# Nanobody mutations at the surface of an Alteromonas Fe-S metabolism protein

The target is an Fe-S metabolism associated domain-containing protein from Alteromonas, or possibly one domain of it. The nanobody's site combines helix and loop residues near the N-terminus with a largely helical patch from later in the chain.

Target sequence: MTENNNFPPIANELAKAKGWDEFTRTLMLAGKRLTPLDESLRDEHSAVPGCESPVWLFNKDGHFEGYSPSKIIRGVLAVLLEKANSLAPQERIQFDFEQYLQVCQLDRYLSQSRGNGIKAVIKRLQTDD

Starting nanobody (VHH): EVQLVESGGGLVQAGGSLRLFCAASGFTVSDHTMAWLRQAPGKRREWVALILPNGRTSYAKSVKDRFTISRDNAKNTVSLQMNSLKPEDTAIYFCAKVDLDHVDLVSSWGQGTQVTVSS

Co-folded model of the target and the binder:
Amino acid sequence: MTENNNFPPIANELAKAKGWDEFTRTLMLAGKRLTPLDESLRDEHSAVPGCESPVWLFNKDGHFEGYSPSKIIRGVLAVLLEKANSLAPQERIQFDFEQYLQVCQLDRYLSQSRGNGIKAVIKRLQTDD
Amino acid sequence: EVQLVESGGGLVQAGGSLRLFCAASGFTVSDHTMAWLRQAPGKRREWVALILPNGRTSYAKSVKDRFTISRDNAKNTVSLQMNSLKPEDTAIYFCAKVDLDHVDLVSSWGQGTQVTVSS
Repeated sequence: MTENNNFPPIANELAKAKGWDEFTRTLMLAGKRLTPLDESLRDEHSAVPGCESPVWLFNKDGHFEGYSPSKIIRGVLAVLLEKANSLAPQERIQFDFEQYLQVCQLDRYLSQSRGNGIKAVIKRLQTDD
Repeated sequence: EVQLVESGGGLVQAGGSLRLFCAASGFTVSDHTMAWLRQAPGKRREWVALILPNGRTSYAKSVKDRFTISRDNAKNTVSLQMNSLKPEDTAIYFCAKVDLDHVDLVSSWGQGTQVTVSS
């Protein structure tokens, strides 16, 4: 049993974190729990361009997997993929992932990290099938 | 029964201030992310401000440093202080209970309160 149907648990954990230290730790732990995209699938096709840190995103028959060596970016991926994988394709294509990150307080955090890779990830989540 | 009732809207001159109130019943506001959204004529509904259970807040760039979201846990209310109002802030303002499981991210909102900023 690899996963239950409690979603989105990462977003709820972040909403309850007290202070930036707990929030950051919660985010990094979420990234640690994300099943990493297999190394054999981390190639030019799965690479997300424009990222300051490397990011890979792979659509395996409607289920997205990803990885980043950045602990923070991996946490953000965990939040995004948790939601994306819970949606039917037509819902995912129209879902406002940027607002979802705003509700999760991750857009503020990401402005400190520098990089446009998360917007590129979102674009792939909304158009890739 | 979950209910959200907005009040405090009205007509104000540019540069003025208003304070909106949202009375909630059927749930405890401090247990949920609460939001203010607004919709101007002919435009899509936009997110204005958020307050999380842990007390953290977030704002749309267009209202940052002018608007302040707060809550009063004893009265089970959420408020939006709006300062330095501009004609562009003219809209119907809605109080909302955020639901991260919902595709629209909101499970409940009120009927709204009109804010009109004259130039």

Numbering runs sequentially along each chain, without an antibody scheme. All structures and binding effects here are computed and would need testing in the lab. Each step mutates the baseline, meaning the best design so far.

## Step 1: p.Leu100Trp and p.Val103Met

Together, these CDR3 mutations are predicted to be severely damaging. Binder Leu100 normally sits against target Ala11, Tyr100 and Val103, with a backbone hydrogen bond to Lys83, while the binder's own Val103 only grazes target Phe95. The variant cannot be placed reliably. Tryptophan may be too bulky, but its effect cannot be separated from methionine's.

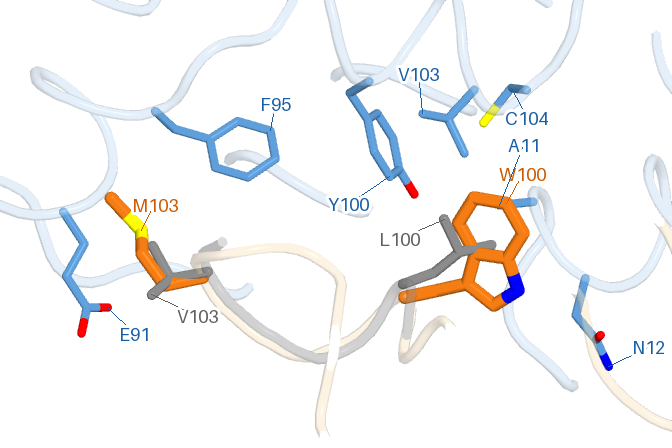
p.Leu100Trp and p.Val103Met, with old side chains in gray, new ones in orange and target residues, including Ala11, Phe95 and Tyr100, in blue. These views use one predicted model apiece and draw its polar contacts as dashes; only those that persist from model to model count as bonds in the text.

## Step 2: p.Leu100Asp

With aspartate at binder position 100, the modelled interaction gets much weaker. No dependable complex emerges. Leucine's neighbours are largely nonpolar, so the likely problem is stripping water from a carboxylate while giving up hydrophobic contact.

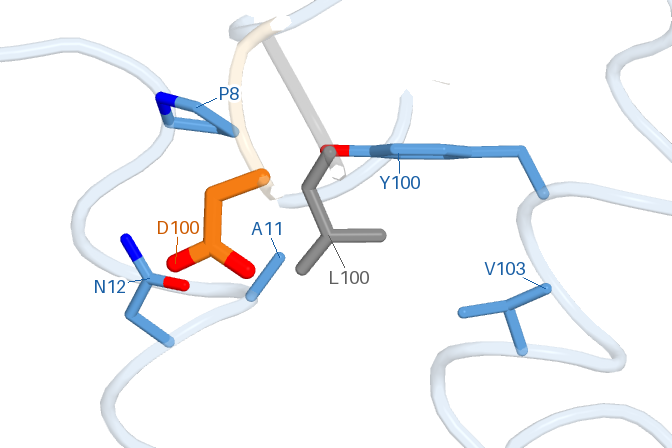
p.Leu100Asp laid onto the baseline pose, near target Pro8, Ala11 and Tyr100.

## Step 3: p.Leu105Phe

This CDR3 variant is predicted to bind far more weakly. Binder Leu105 rests against target Phe95, Gln99 and Tyr100, whereas phenylalanine yields no trustworthy binding geometry. Hydrophobicity alone seems insufficient, and a flat ring may not fit where a branched chain does.

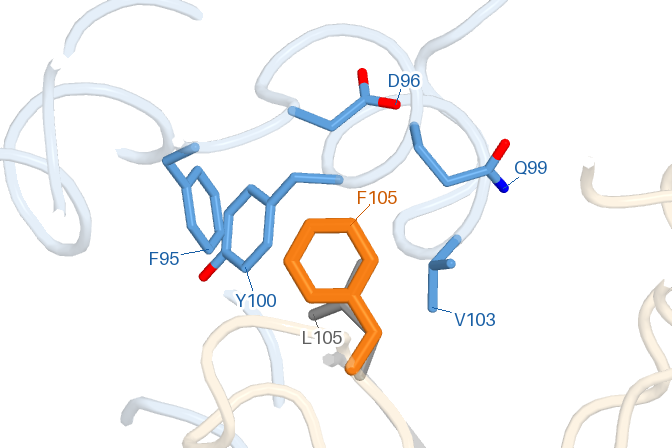
p.Leu105Phe beside target Phe95, Gln99 and Tyr100.

## Step 4: p.Arg56Ile and p.Thr57His

This CDR2 pair is predicted to be tolerated, with essentially no change, so the baseline stays. Binder residue 56 trades its contact with target Trp20 for one with Gln105, and residue 57 skims Gln105 either way. One contact may simply compensate for the other.

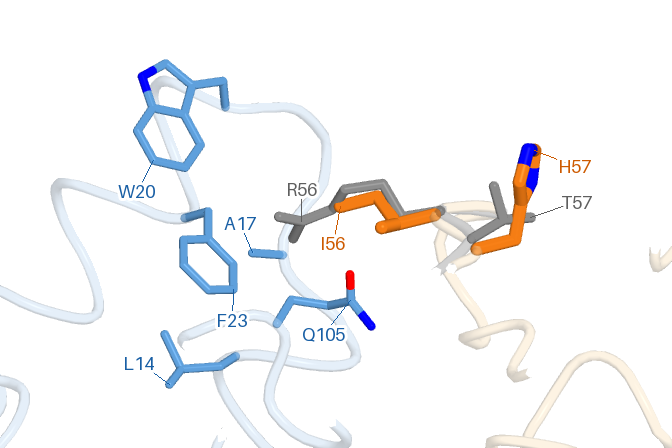
p.Arg56Ile and p.Thr57His with target Trp20, Phe23 and Gln105.

## Step 5: p.Asn54Gly

Glycine here is expected to enhance affinity greatly, and it joins the baseline. Binder Asn54 touches target Ala17 and hydrogen-bonds to its backbone. Gly54 instead forms a backbone-to-backbone hydrogen bond with target Ala15.

Its neighbours gain too. Binder Arg56 now meets target Ala17 and bonds to the Leu14 backbone, and the backbone of binder Thr57 bonds to target Gln105. Glycine has no side chain and allows unusual backbone angles, which plausibly lets CDR2 settle closer.

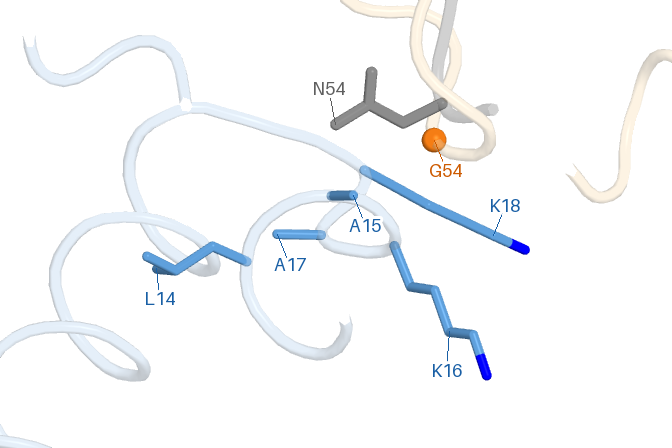
p.Asn54Gly alongside target Leu14 through Lys18.

## Step 6: p.Gly54Phe and p.His102Phe

The double mutant is predicted to bind more weakly than the new baseline. Binder Phe54 lies against target Lys16 and Lys18, giving up the Ala15 bond. Binder Pro53 also loses target Ala15, and Arg56 loses Ala17 and Phe23. Binder residue 102 has no consistent contact in either form, so position 54 is the likelier cause, though this step does not isolate it.

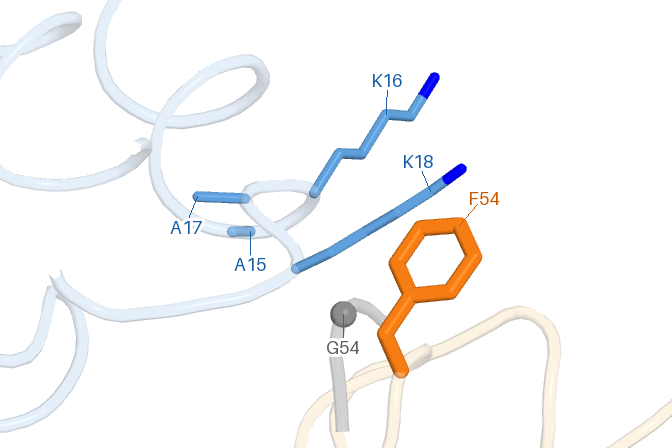
p.Gly54Phe near target Ala15, Lys16 and Lys18.

## Step 7: p.Gly54Ala and p.Thr57Val

These two mutations are expected to reduce affinity. Binder Val57 keeps the backbone bond to target Gln105, but Ala54 exchanges the Ala15 bond for contact with target Lys16, and binder Arg56 leaves Ala17. Even a methyl group may disturb this loop, although valine could contribute.

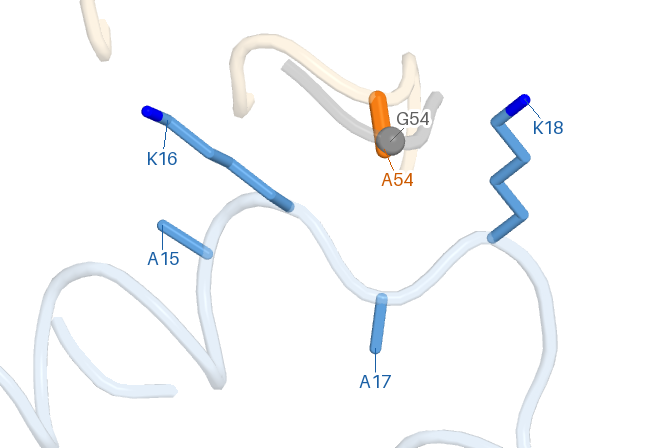
p.Gly54Ala with target Ala15, Lys16 and Ala17.

## Step 8: p.Leu105Gly

Removing this side chain makes the modelled interaction far weaker. The variant has no credible docked arrangement. Glycine offers nothing to replace leucine against target Phe95, Gln99 and Tyr100, and it may loosen CDR3 as well.

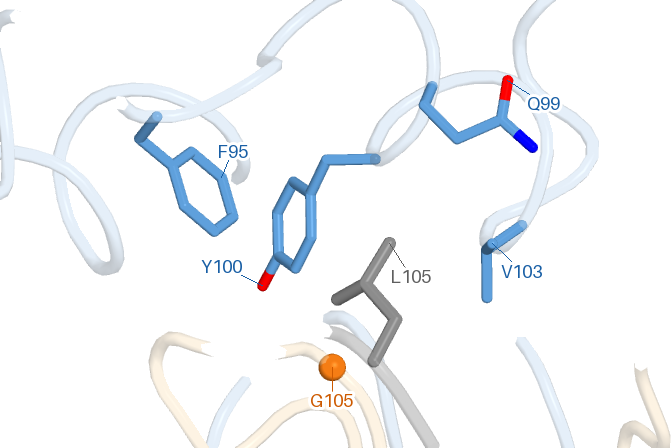
p.Leu105Gly opposite target Phe95, Gln99 and Tyr100.

## Step 9: p.Gly54Tyr

On its own, tyrosine at binder position 54 is predicted to be highly damaging. It reaches target Lys16 and Lys18, but the Ala15 bond disappears. Binder Arg56 also loses target Phe23, and Thr57 loses its bond to Gln105. Contact with the lysines apparently cannot replace a close backbone fit.

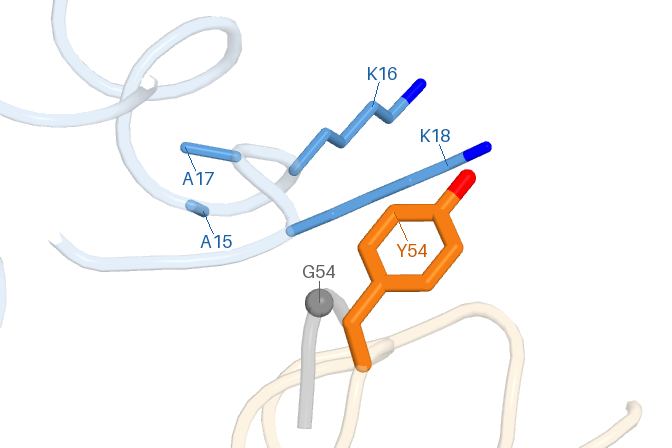
p.Gly54Tyr beside target Ala15 through Lys18.

## Step 10: p.Leu105Thr

Expected affinity falls sharply with threonine. Binder residue 105 now touches target Val103 in place of Phe95, Gln99 and Tyr100, and binder Arg56 loses Ala17. New contacts do appear: binder Trp47 meets target Gln102, Asp101 bonds to target Asn12, and the His102 backbone bonds to target Lys83. These seem unable to make up for a shorter, more polar side chain leaving the aromatic patch.

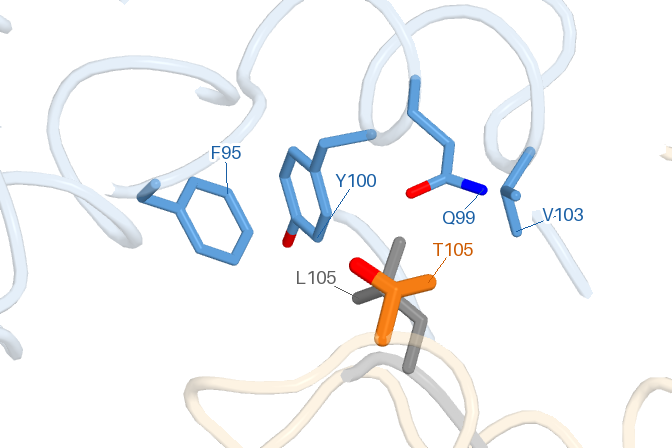
p.Leu105Thr with target Phe95, Tyr100 and Val103.

## Step 11: p.Val103Asp

Aspartate in this CDR3 position is predicted to weaken binding drastically. No reliable complex is obtained. Binder Val103 only brushes target Phe95, so its contacts do not explain such a large effect. A negative charge near target Leu87, Glu91 and Phe95 might be unfavorable.

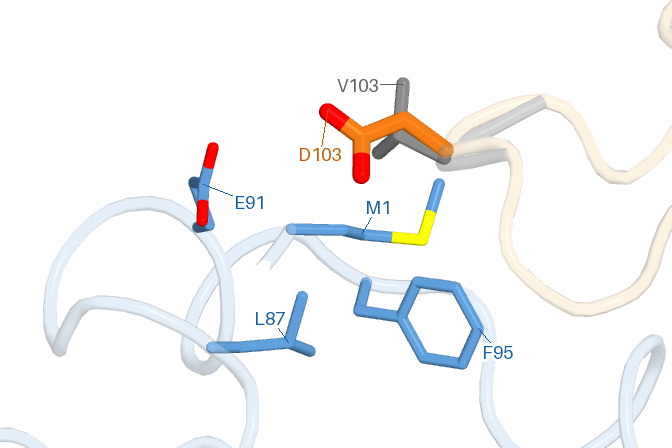
p.Val103Asp laid onto the baseline pose, near target Leu87, Glu91 and Phe95.

## Step 12: p.Arg56Asn

The modelled interaction gets stronger, and Asn56 is carried forward with Gly54. In the outgoing baseline, binder Arg56 hydrogen-bonds to target Gln105 and the backbones of Leu14 and Ala17, while lying against Ala17, Gly19, Phe23 and Gln105. Asparagine bonds to the Ala17 and Gly19 backbones and nestles against Gly19 and Trp20.

Target Gln105 now bonds to binder Ser58 instead of Thr57, and binder Leu100 gains target Cys104. A short amide may match this exposed backbone with less loss of flexibility than arginine incurs.

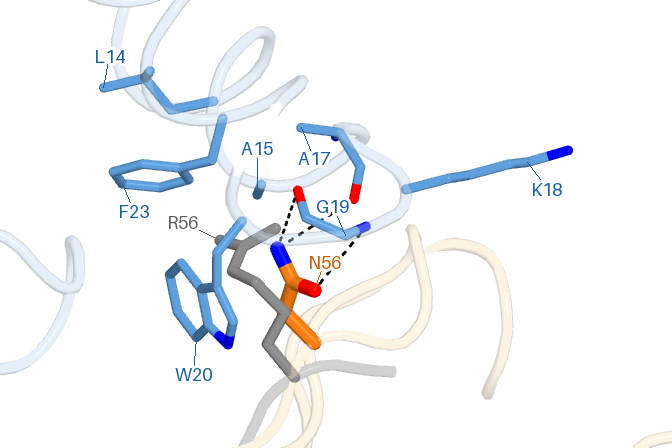
p.Arg56Asn among target Ala17, Gly19 and Trp20.

## Step 13: p.Thr33Ile and p.Thr57Phe

This variant is predicted to bind more tightly, so both mutations enter the baseline. In CDR1, Ile33 makes proper contact with target Ala15, which threonine hardly reaches. Binder Phe57 remains peripheral, skimming target Trp20 as threonine does, and now Gln105 too. Binder Lys97 gains a salt bridge with target Glu3, and Leu100 reaches target Pro8. Better nonpolar cover for Ala15 is a plausible explanation, but neither mutation is tested alone.

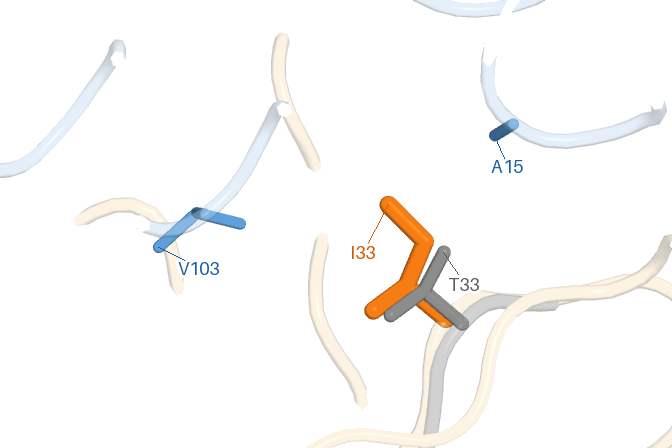
p.Thr33Ile near target Ala15 and Val103.

## Step 14: p.Gly54Leu

Leucine here is expected to reduce affinity severely. It touches target Lys18, the Ala15 bond is lost, and the nanobody shifts. Binder Pro53 leaves Ala15, and Asn56 loses its bonds to the target backbone. Binder Leu100 and Val103 pick up target Val103 and Leu87, respectively, which apparently does not offset the disruption of CDR2.

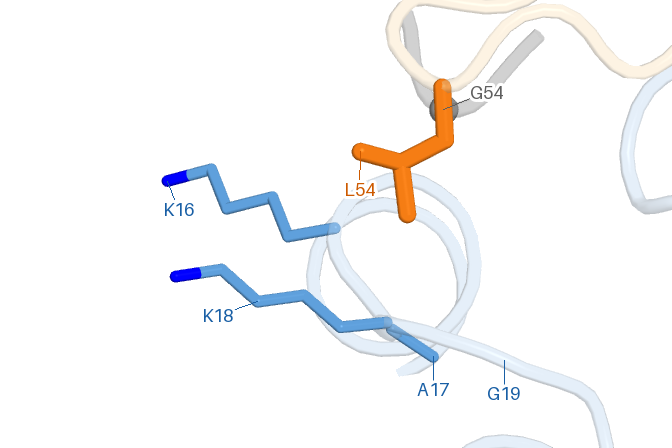
p.Gly54Leu with the old binder laid onto the new pose, beside target Lys16 through Gly19.

## Step 15: p.Asn56Ser and p.Leu105His

Much weaker binding is predicted for this pair. The binding geometry becomes uncertain. Serine may be too short to reproduce asparagine's bonds to target Ala17 and Gly19, while histidine brings a polar ring to leucine's hydrophobic patch. Earlier steps make position 105 suspect, but both could matter.

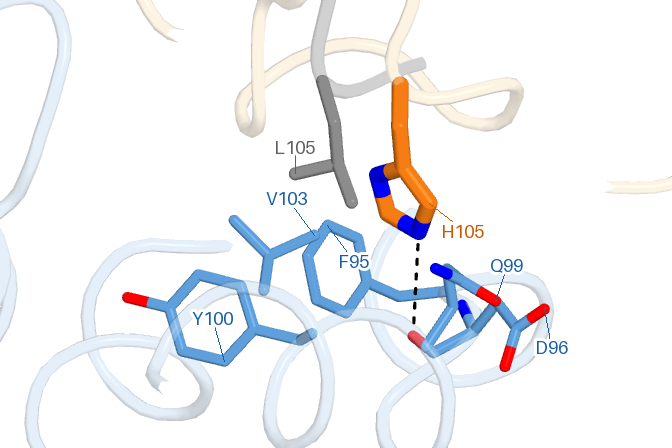
p.Leu105His next to target Phe95, Gln99 and Tyr100.

## Step 16: p.Leu100Val

Shortening leucine to valine weakens the modelled interaction. Binder Val100 retains target Ala11, Tyr100 and the backbone bond to Lys83, but misses Pro8 and Cys104. The salt bridge from binder Lys97 to target Glu3 also goes. Valine seems to have suitable chemistry but too little reach.

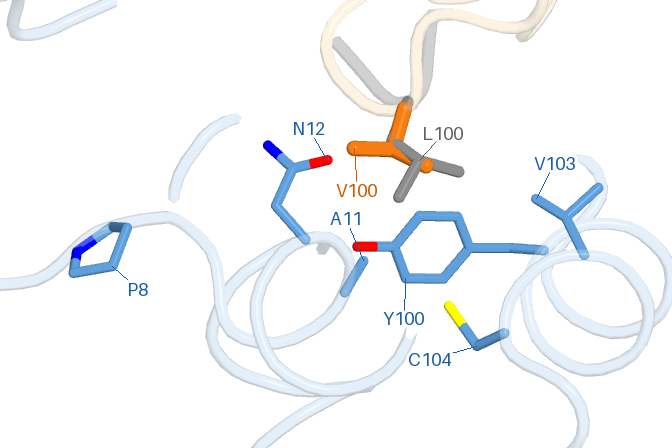
p.Leu100Val among target Pro8, Ala11, Tyr100 and Cys104.

## Step 17: p.Leu52Phe

This CDR2 mutation is predicted to be damaging. Binder Phe52 keeps leucine's contacts with target Ala15 and Gln105 and adds target Val103, which binder Leu100 also gains. Binder Asn56 gains a bond to Gln105 but loses the one to Ala17, Ser58 loses its Gln105 bond, and the Lys97 salt bridge breaks. The larger ring may displace these polar partners.

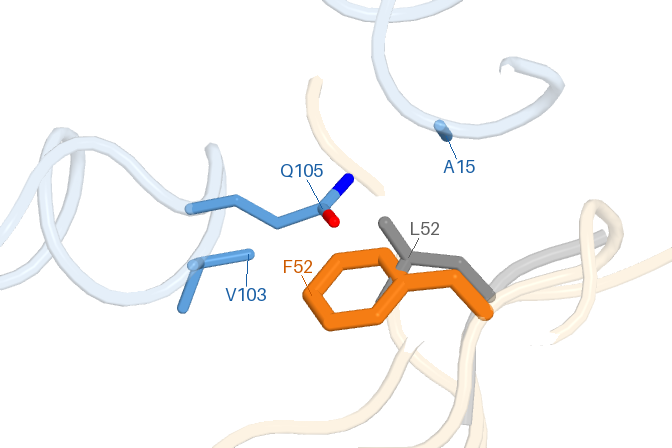
p.Leu52Phe with target Ala15, Val103 and Gln105.

## The design with p.Thr33Ile, p.Asn54Gly, p.Arg56Asn and p.Thr57Phe

The step 13 design ranks best overall. It is predicted to bind far more tightly than the start, and its interface is modelled with confidence.

Final sequence: EVQLVESGGGLVQAGGSLRLFCAASGFTVSDHIMAWLRQAPGKRREWVALILPGGNFSYAKSVKDRFTISRDNAKNTVSLQMNSLKPEDTAIYFCAKVDLDHVDLVSSWGQGTQVTVSS

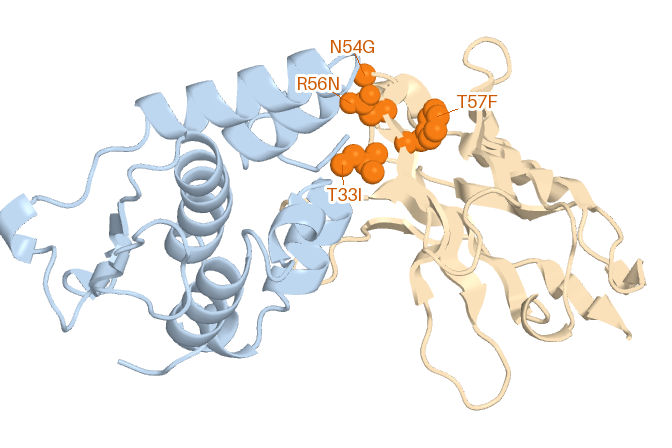
The whole final complex, with the target in pale blue, the binder in pale orange and side chains that differ from the start as orange spheres.

## What this target wants from a binder

The predictions favor two leucines in CDR3: Leu100 against target Pro8, Ala11, Tyr100 and Cys104, and Leu105 against target Phe95, Gln99, Tyr100 and Val103. Every variant that replaces either one, whether with something larger, smaller or more polar, is predicted to bind more weakly.

In CDR2, they favor a close fit to the target's backbone, with Gly54 bonding to Ala15 and Asn56 to Ala17 and Gly19. Binder Ile33, Leu52 and Pro53 give target Ala15 a nonpolar surround, although Ile33 is supported only together with Phe57. Binder Trp47 and Leu50 cover target Val103, while Ser58 and Lys97 pair with target Gln105 and Glu3, but these four binder positions are never varied.

The predictions argue against a side chain at binder position 54, phenylalanine at 52, and aspartate at 100 or 103. They also discourage adding contacts at the expense of the CDR2 hydrogen bonds or the fit of the two CDR3 leucines.